The target is a bacterial KH domain-containing protein.

Target sequence: MQESDVALLEQIIKAIVEKPENVAISRKVDEMGVLLTVRLDDKDAGALIGRGGETIAAIRRIMKLVGIKANARINIKLDVPPRSKNAYDKPSIEDQSNNPREL

Starting binder: SEEDLDELNRLTVYREDGYIKVAAKSGAEVSLPDLPGVTAEQQSDYMVTVTFPPEAREANLRSYEEIEASGHFSASKYREGDNYVIEITPIPPQ

Predicted structure:
Amino acid sequence: MQESDVALLEQIIKAIVEKPENVAISRKVDEMGVLLTVRLDDKDAGALIGRGGETIAAIRRIMKLVGIKANARINIKLDVPPRSKNAYDKPSIEDQSNNPREL
Amino acid sequence: SEEDLDELNRLTVYREDGYIKVAAKSGAEVSLPDLPGVTAEQQSDYMVTVTFPPEAREANLRSYEEIEASGHFSASKYREGDNYVIEITPIPPQ
């Protein structure tokens, strides 16, 4: 059916990542809109998310505008590896009791 | 520096007072209702997913709107099986 949203997202991602040949996007439509699921090399997931989440946030903003023009809600799922070592060992907020420290 | 900004955007997720809280070290925070069957998973330092069972569809939709309205987090919503998922990442401070 409509593939222009896939083609655009794919082109953007391939321009950013180290291994563009491993980028694959699948498309599904349901009552929540269009879902674009992005698969890529595990080492490129960080590049797509970006430092502080900035890159994926920008991509979502762009694709939201694309969706508005096409009368579709476009949602992006980043198919990352489950629970990296970093995600597992960072319960940062428990750093201290609910109380401020003398710092 | 870039490392300091990255640290401020690191997310944590925890339960408090009937809410699932997704918070960045910067102090930005959103709260989602902790209804039966709602779960949260930290996928990376900068990504949290919150999964809602089908009976919590309305809470999922409302939570998505609140996250988007906060201005501090970017989100996608989608179905996975019978569940509703919100994928949450931080928006860097301007």

Every structure and binding outcome here was predicted by computation, not measured.

## Variant 1: Y14L

The binder was modified through Y14L, and its predicted affinity held about steady. Neither Tyr14, on the binder's first strand, nor the leucine replacing it made lasting contact with the target. Elsewhere, binder Ser74 lost its hydrogen bond to target Arg60 at no evident cost. The starting binder remained the template, the best design so far and the base for the next swap.

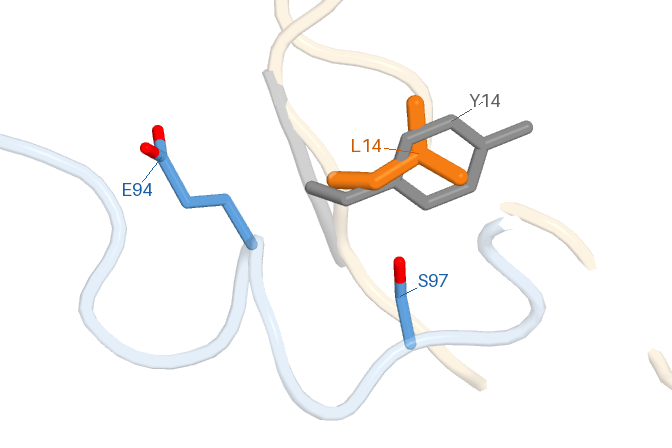
Y14L, with the old binder laid onto the new pose, the old side chain in gray, the new one in orange, and target Glu94 and Ser97 in blue. Throughout, dashed lines are the polar contacts of just the one model drawn; the text goes by what most predictions agree on, which may be fewer bonds.

## Variant 2: Y14H/E80K

Here's what Y14H/E80K did to this binder: it lowered predicted affinity. In the template, Tyr14 had no stable partner, while Glu80, on the sixth strand, formed a salt bridge with target Lys77. The variant could not be placed reliably on the target, so its contacts are unknown. Repulsion between the new lysine and target Lys77 is a plausible cause, but neither swap was tested alone. Both were dropped.

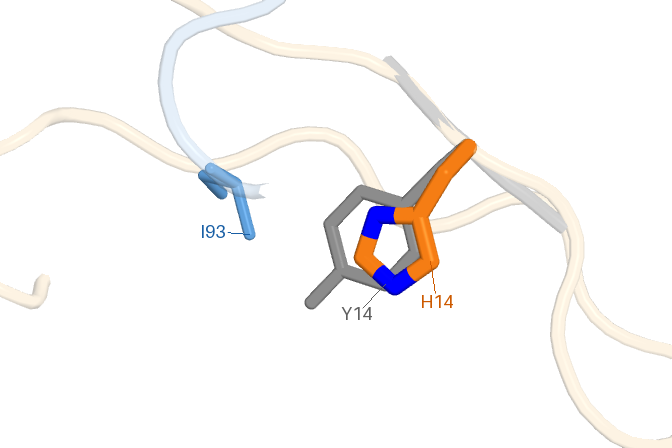
Y14H and target Ile93, with the variant laid onto the earlier design's pose.

## Variant 3: T12D

Following T12D, the complex showed essentially unchanged binding in the prediction. The swap put a negative charge on the binder's first strand, where neither threonine nor aspartate engaged the target consistently. The pose shifted, and binder Asn9 lost its hydrogen bond to the backbone of target Gly52. The template kept Thr12.

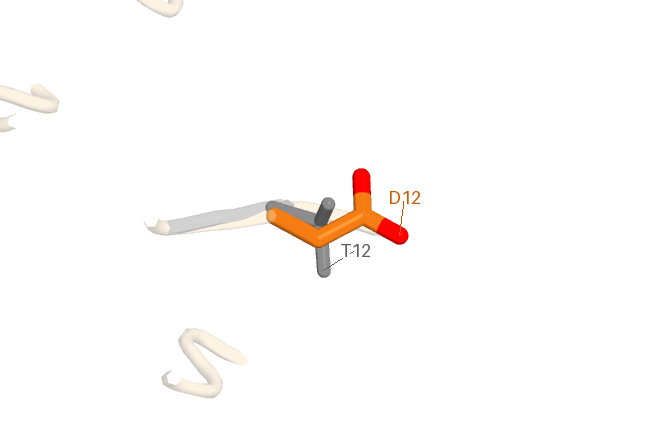
T12D, with the old binder laid onto the new pose and no target residue close enough to draw.

## Variant 4: K25Q

With K25Q, the binder's predicted affinity stayed about level. Lys25 sat in a binder loop without a regular target partner, and the neutral glutamine found none either, which probably explains why the charge mattered little. Binder Glu2 came to rest against target Arg51, but the swap was not carried forward.

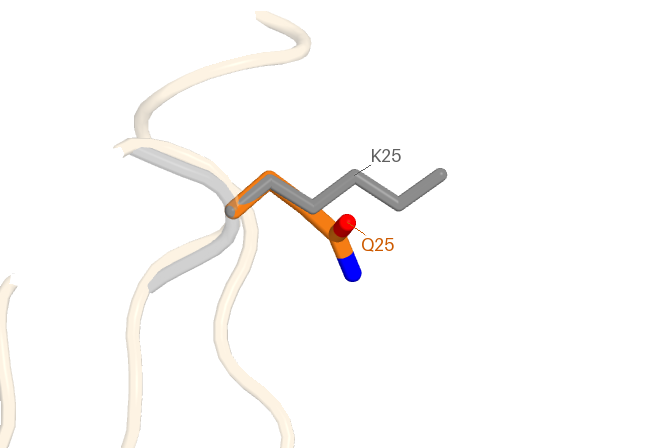
K25Q, with the old binder laid onto the new pose and no target residue within drawing range.

## Variant 5: E3P

E3P left predicted affinity much as it was. Glu3, in the loop at the start of the binder, had only grazed target Arg51, and the more rigid proline made no persistent contact. The binder shifted on the target, and its Tyr46 lost contact with target Ile49. The template stayed the same.

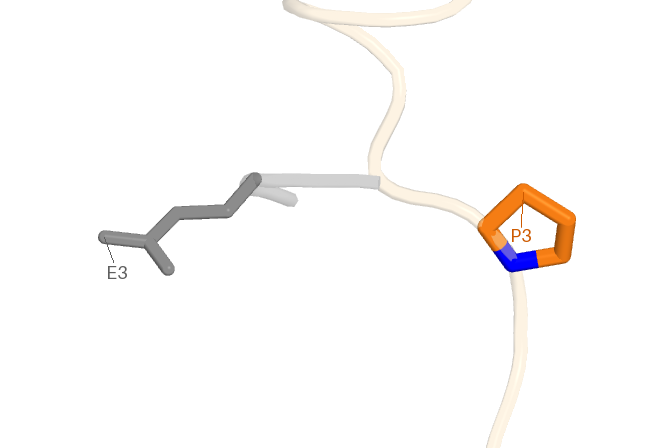
E3P, with the old binder laid onto the new pose and no target residue near enough to show.

## Variant 6: S76A/E80R

After S76A/E80R, the modelled complex showed impaired binding. Both swaps lay on the binder's sixth strand. Ser76 had hydrogen-bonded to target Arg60 and the backbone of target Ile76, whereas alanine, lacking a hydroxyl, merely brushed those residues and target Asn75. At binder position 80, the salt bridge to target Lys77 gave way to positive charges sitting close together.

Binder Ser74 also lost its bond to target Arg60, while binder Glu2 settled against target Arg51. The missing hydroxyl, the charge repulsion or both could account for the decline, and neither swap was kept.

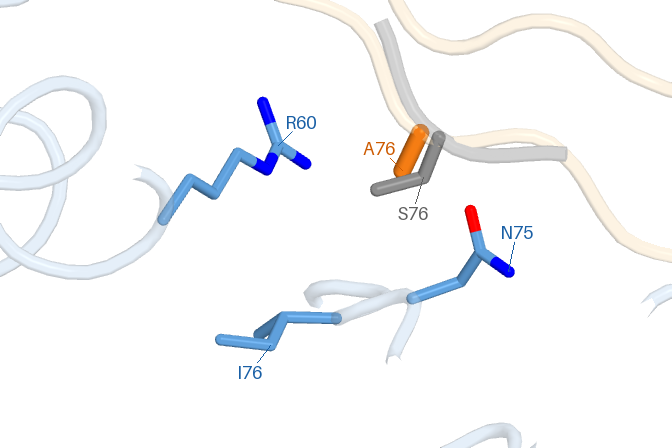
S76A beside target Arg60, Asn75 and Ile76.

## Variant 7: E87R

The binder was altered through E87R, and its predicted affinity fell sharply. Glu87, on the binder's seventh strand, had formed a salt bridge with target Arg60 and a hydrogen bond to the backbone of target Leu78. With arginine there, no trustworthy pose emerged. A likely reading is that a long, positive side chain was a poor neighbor for the target's own arginine. The template retained Glu87.

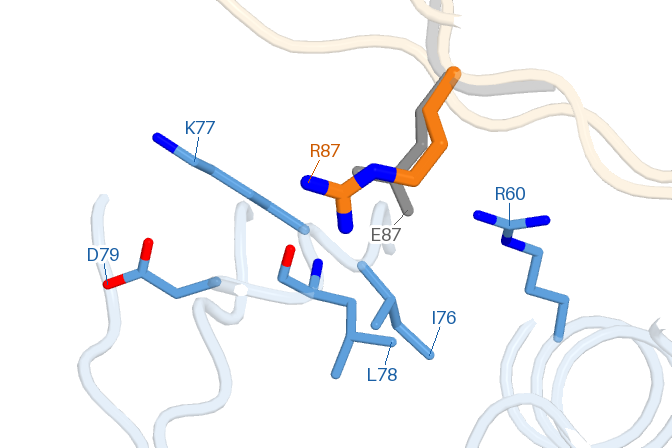
E87R among target Arg60, Ile76, Lys77, Leu78 and Asp79, with the variant laid onto the earlier design's pose.

## Variant 8: Q43N

Here's what Q43N did: it raised predicted affinity. Gln43, on the binder's fourth strand, had only skimmed the target loop from Val80 to Arg83. Asparagine carries the same amide on a side chain one carbon shorter, and it both nestled against target Val80 and hydrogen-bonded to that residue's backbone.

The shorter reach may have let the strand and loop fit together more closely. Binder Gln42 gained a backbone-to-backbone hydrogen bond with target Arg83, while binder Met47 and Glu87 gained packing against target Val80 and Lys77, respectively. Binder Lys77 lost its backbone hydrogen bond to target Asn75. This variant became the template.

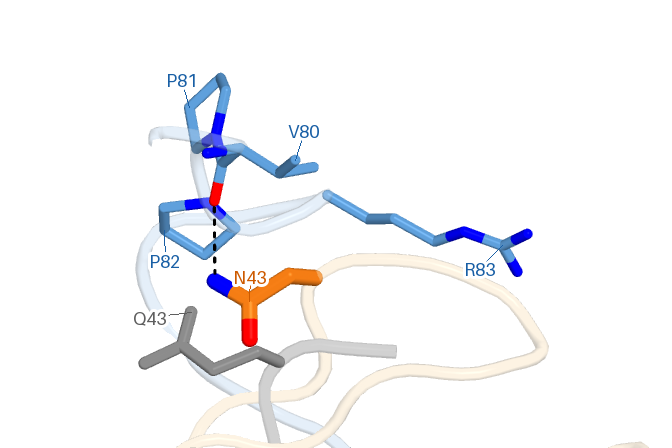
Q43N alongside target Val80, Pro81, Pro82 and Arg83.

## Variant 9: Y78F

Following Y78F, computed binding was about the same as the new template's. Tyr78, on the binder's sixth strand, lay against target Leu35 and Lys77, and phenylalanine did likewise. That suggests the ring supplied the contact and the hydroxyl was dispensable. Binder Glu2 picked up a salt bridge with target Arg51, but the template did not change.

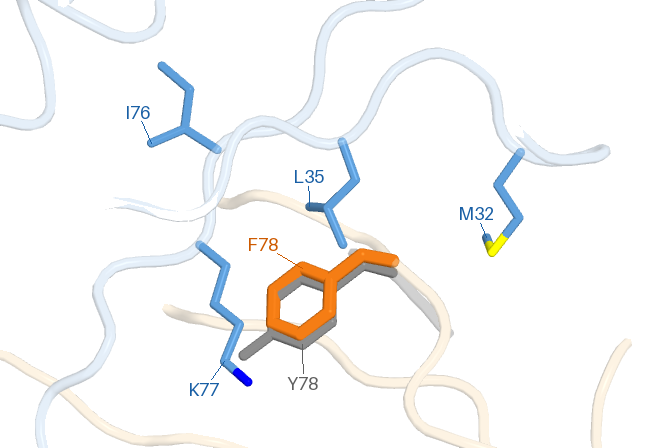
Y78F with target Met32, Leu35, Ile76 and Lys77.

## Variant 10: K77P

With K77P, the binder's expected affinity held roughly steady. The binder's own Lys77, on its sixth strand, had leaned on target Met32 while holding a positive charge near target Arg73. Proline removed that charge, kept the Met32 contact, and added packing and a backbone hydrogen bond with target Asn75.

Elsewhere, binder Ser74 lost its bond to target Arg60, and binder Glu87 stopped packing against target Leu78. Gains and losses may have cancelled, and the swap was not adopted.

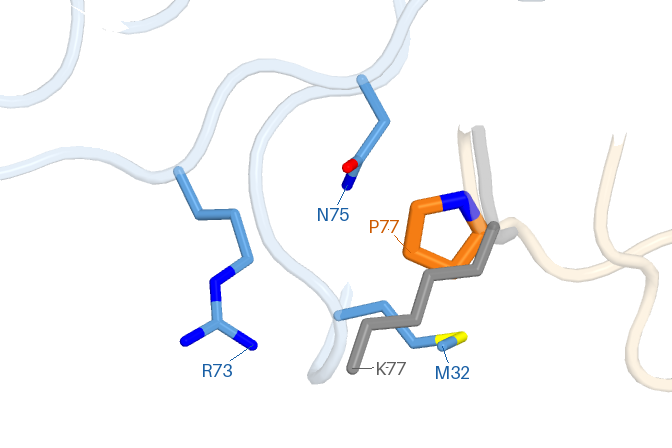
K77P near target Met32, Arg73 and Asn75.

## Variant 11: E87Q

E87Q kept predicted affinity about where it was. Glutamine resembles glutamate in size but has no charge, so the salt bridge to target Arg60 became a hydrogen bond. The bond to the backbone of target Leu78 survived, though packing against target Lys77 and Leu78 did not. Binder Glu2 gained a salt bridge with target Arg51, and binder Ser74 let go of target Arg60.

Set beside E87R, this suggests that the position could do without a negative charge, provided the side chain remained compatible with target Arg60. The template kept its glutamate.

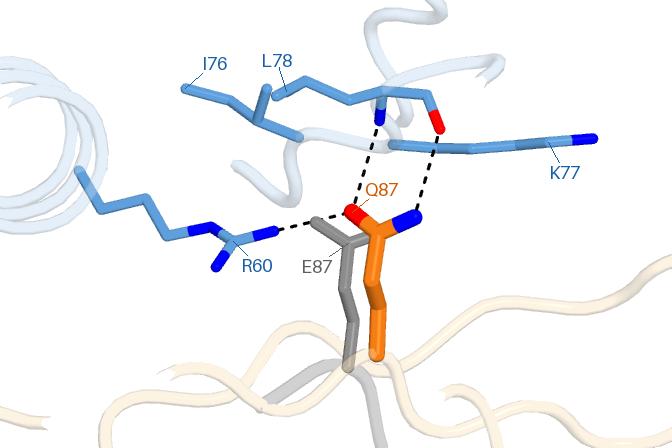
E87Q with target Arg60, Ile76, Lys77 and Leu78.

## Variant 12: D6N

After D6N, the complex showed little change in predicted binding. In the template, Asp6 on the first helix made only glancing contact with target Arg51 and Gly52. Asparagine rested against that arginine and hydrogen-bonded to the glycine's backbone, while binder Glu87 lost its packing against target Lys77. The added local contacts brought no net gain, and the swap was set aside.

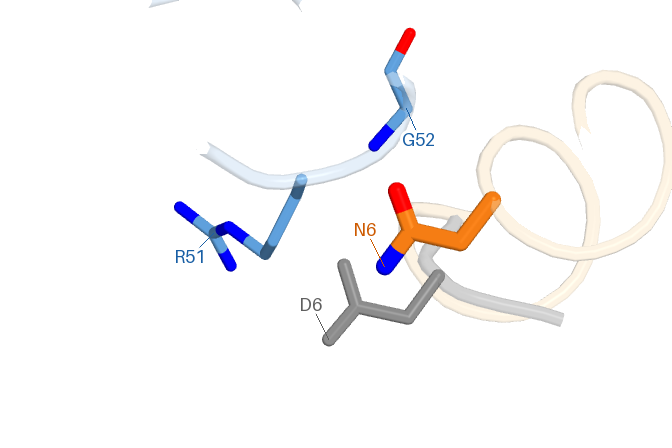
D6N next to target Arg51 and Gly52.

## Variant 13: Y78F/E87Q

The binder was modified through Y78F/E87Q, and its predicted affinity stayed about even. Its Phe78 preserved the ring's contacts with target Leu35 and Lys77. Its Gln87 still touched target Lys77 and bonded to the backbone of target Leu78, but neither it nor binder Ser74 held on to target Arg60. Swaps that were neutral separately were also neutral together, and the template stood.

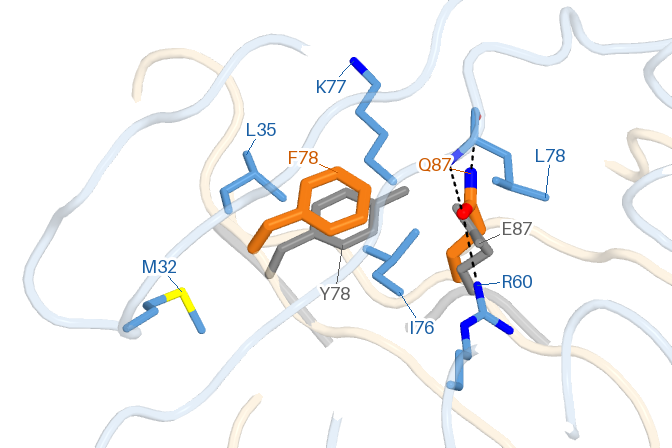
Y78F/E87Q among target Met32, Leu35, Arg60, Ile76, Lys77 and Leu78.

## Variant 14: K77S/Y78F

Here's what K77S/Y78F did to the binder: it raised predicted affinity. Serine at position 77 gave up the lysine's contact with target Met32, removed the positive charge near target Arg73, and made a backbone hydrogen bond to target Asn75. Binder Phe78 sat against target Leu35 and Lys77 as tyrosine had. Farther off, binder Glu68 gained a salt bridge with target Lys64, and binder Ser74 lost its bond to target Arg60.

Y78F alone had been neutral, which points to the serine, by itself or in partnership with phenylalanine. Yet K77P had also removed the charge and made the backbone bond without any gain, so those changes are an incomplete explanation. Serine may simply suit a strand better than proline does. Both swaps joined Q43N in the template.

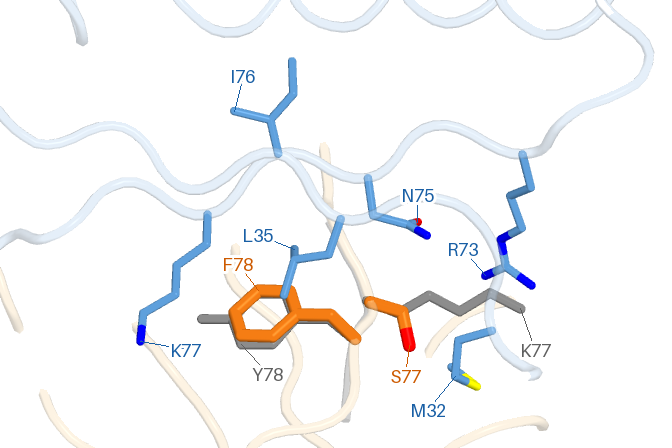
K77S/Y78F with target Met32, Leu35, Arg73, Asn75, Ile76 and Lys77.

## Variant 15: E87Q

Following E87Q on the updated template, modelled binding was about unchanged. Binder Gln87 lost the salt bridge to target Arg60 but kept both the packing against target Lys77 and the hydrogen bond to the backbone of target Leu78. That bond persisted in each glutamine variant and may have mattered more than the charge. Glu87 stayed in place.

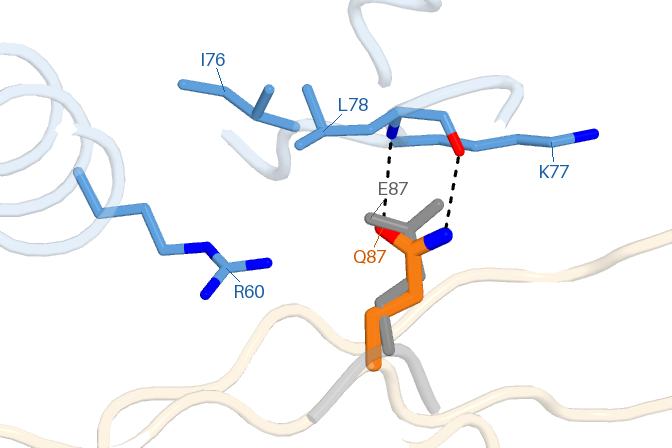
E87Q beside target Arg60, Ile76, Lys77 and Leu78.

## Variant 16: Y46L

With Y46L, the binder's predicted affinity rose. Tyr46, in a binder loop, had lain across target Ile49, Arg51 and Gly52, and the smaller leucine kept only the Ile49 and Gly52 contacts. On the binder's first helix, Leu5 now met target Arg51, and Asp6 traded its salt bridge with that arginine for a hydrogen bond to the backbone of target Gly52. Binder Ser74 regained its bond to target Arg60, while binder Pro90 lost touch with target Gly53.

A compact hydrophobic side chain may have suited target Ile49 while leaving the helix room to settle against the target's glycine-rich loop. The swap was carried into the template.

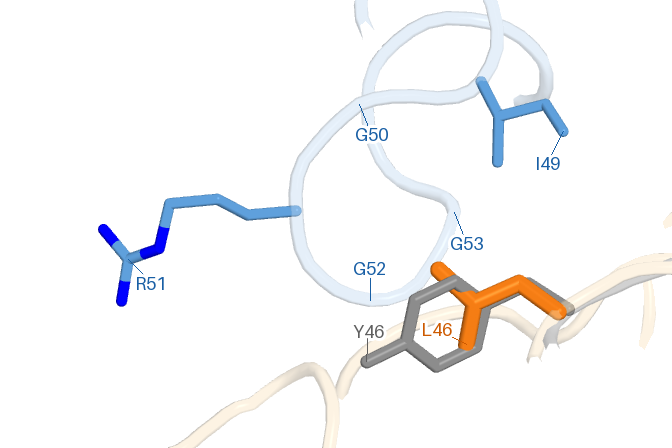
Y46L with target Ile49, Gly50, Arg51, Gly52 and Gly53.

## Variant 17: E80I

E80I left computed affinity about the same. Binder Glu80's salt bridge with target Lys77 was replaced by isoleucine packing against the same lysine, whose side chain has a long nonpolar stretch. Binder Leu61 lost contact with target Met32. The salt bridge thus appeared replaceable, so any harm from E80K or E80R in the earlier pairs more likely came from adding a positive charge. The swap was not kept.

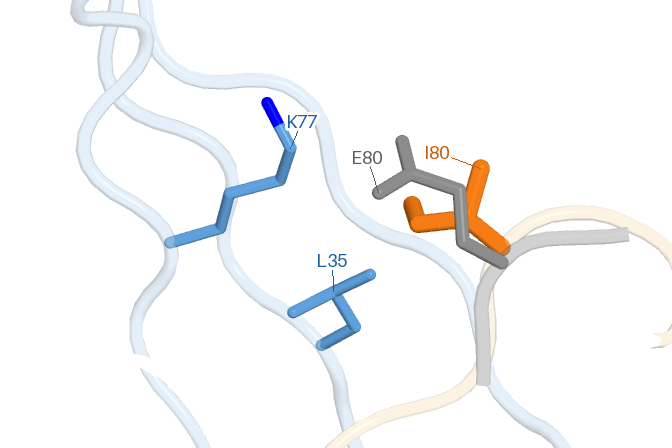
E80I near target Leu35 and Lys77.

## The final design

The best design carried Q43N/Y46L/K77S/Y78F. It was predicted to bind far better than the starting binder, and its interface was modelled with confidence.

Final binder: SEEDLDELNRLTVYREDGYIKVAAKSGAEVSLPDLPGVTAEQNSDLMVTVTFPPEAREANLRSYEEIEASGHFSASSFREGDNYVIEITPIPPQ

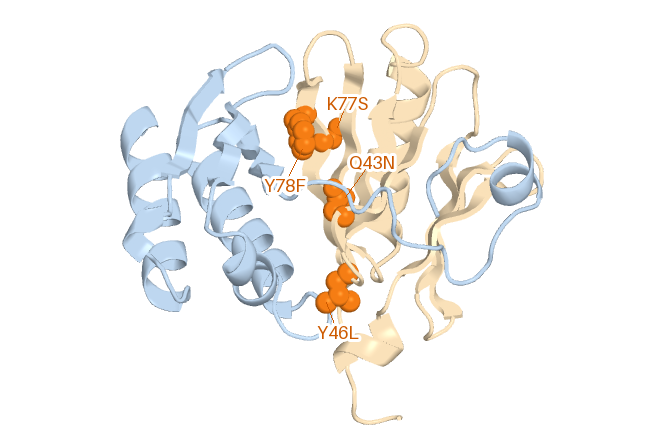
The whole final complex, with the target in pale blue, the binder in pale orange, and side chains that differ from the start as orange spheres.

## What this target wants

The predictions favored a binder whose sixth and seventh strands engaged the target strand around Ile76 to Leu78 and the nearby target Arg60. On the binder, that meant serines at 76 and 77, an aromatic ring at 78 against target Leu35 and Lys77, and glutamate or glutamine at 87 to bond with the target's backbone. Binder position 80 accepted either glutamate or isoleucine opposite target Lys77.

Along the target's loops, the predictions preferred compact side chains: asparagine at binder position 43 to bond with the backbone of target Val80, and leucine at 46 against target Ile49 and Gly52. Single swaps at binder positions 3, 6, 12, 14 and 25, at the fringe of the interface or outside it, made little difference.

What the predictions disfavored was positive charge facing the target's own basic residues. The clearest case was arginine at binder position 87, near target Arg60. Lysine or arginine at binder position 80 also looked worth avoiding, though each was tried only alongside another swap.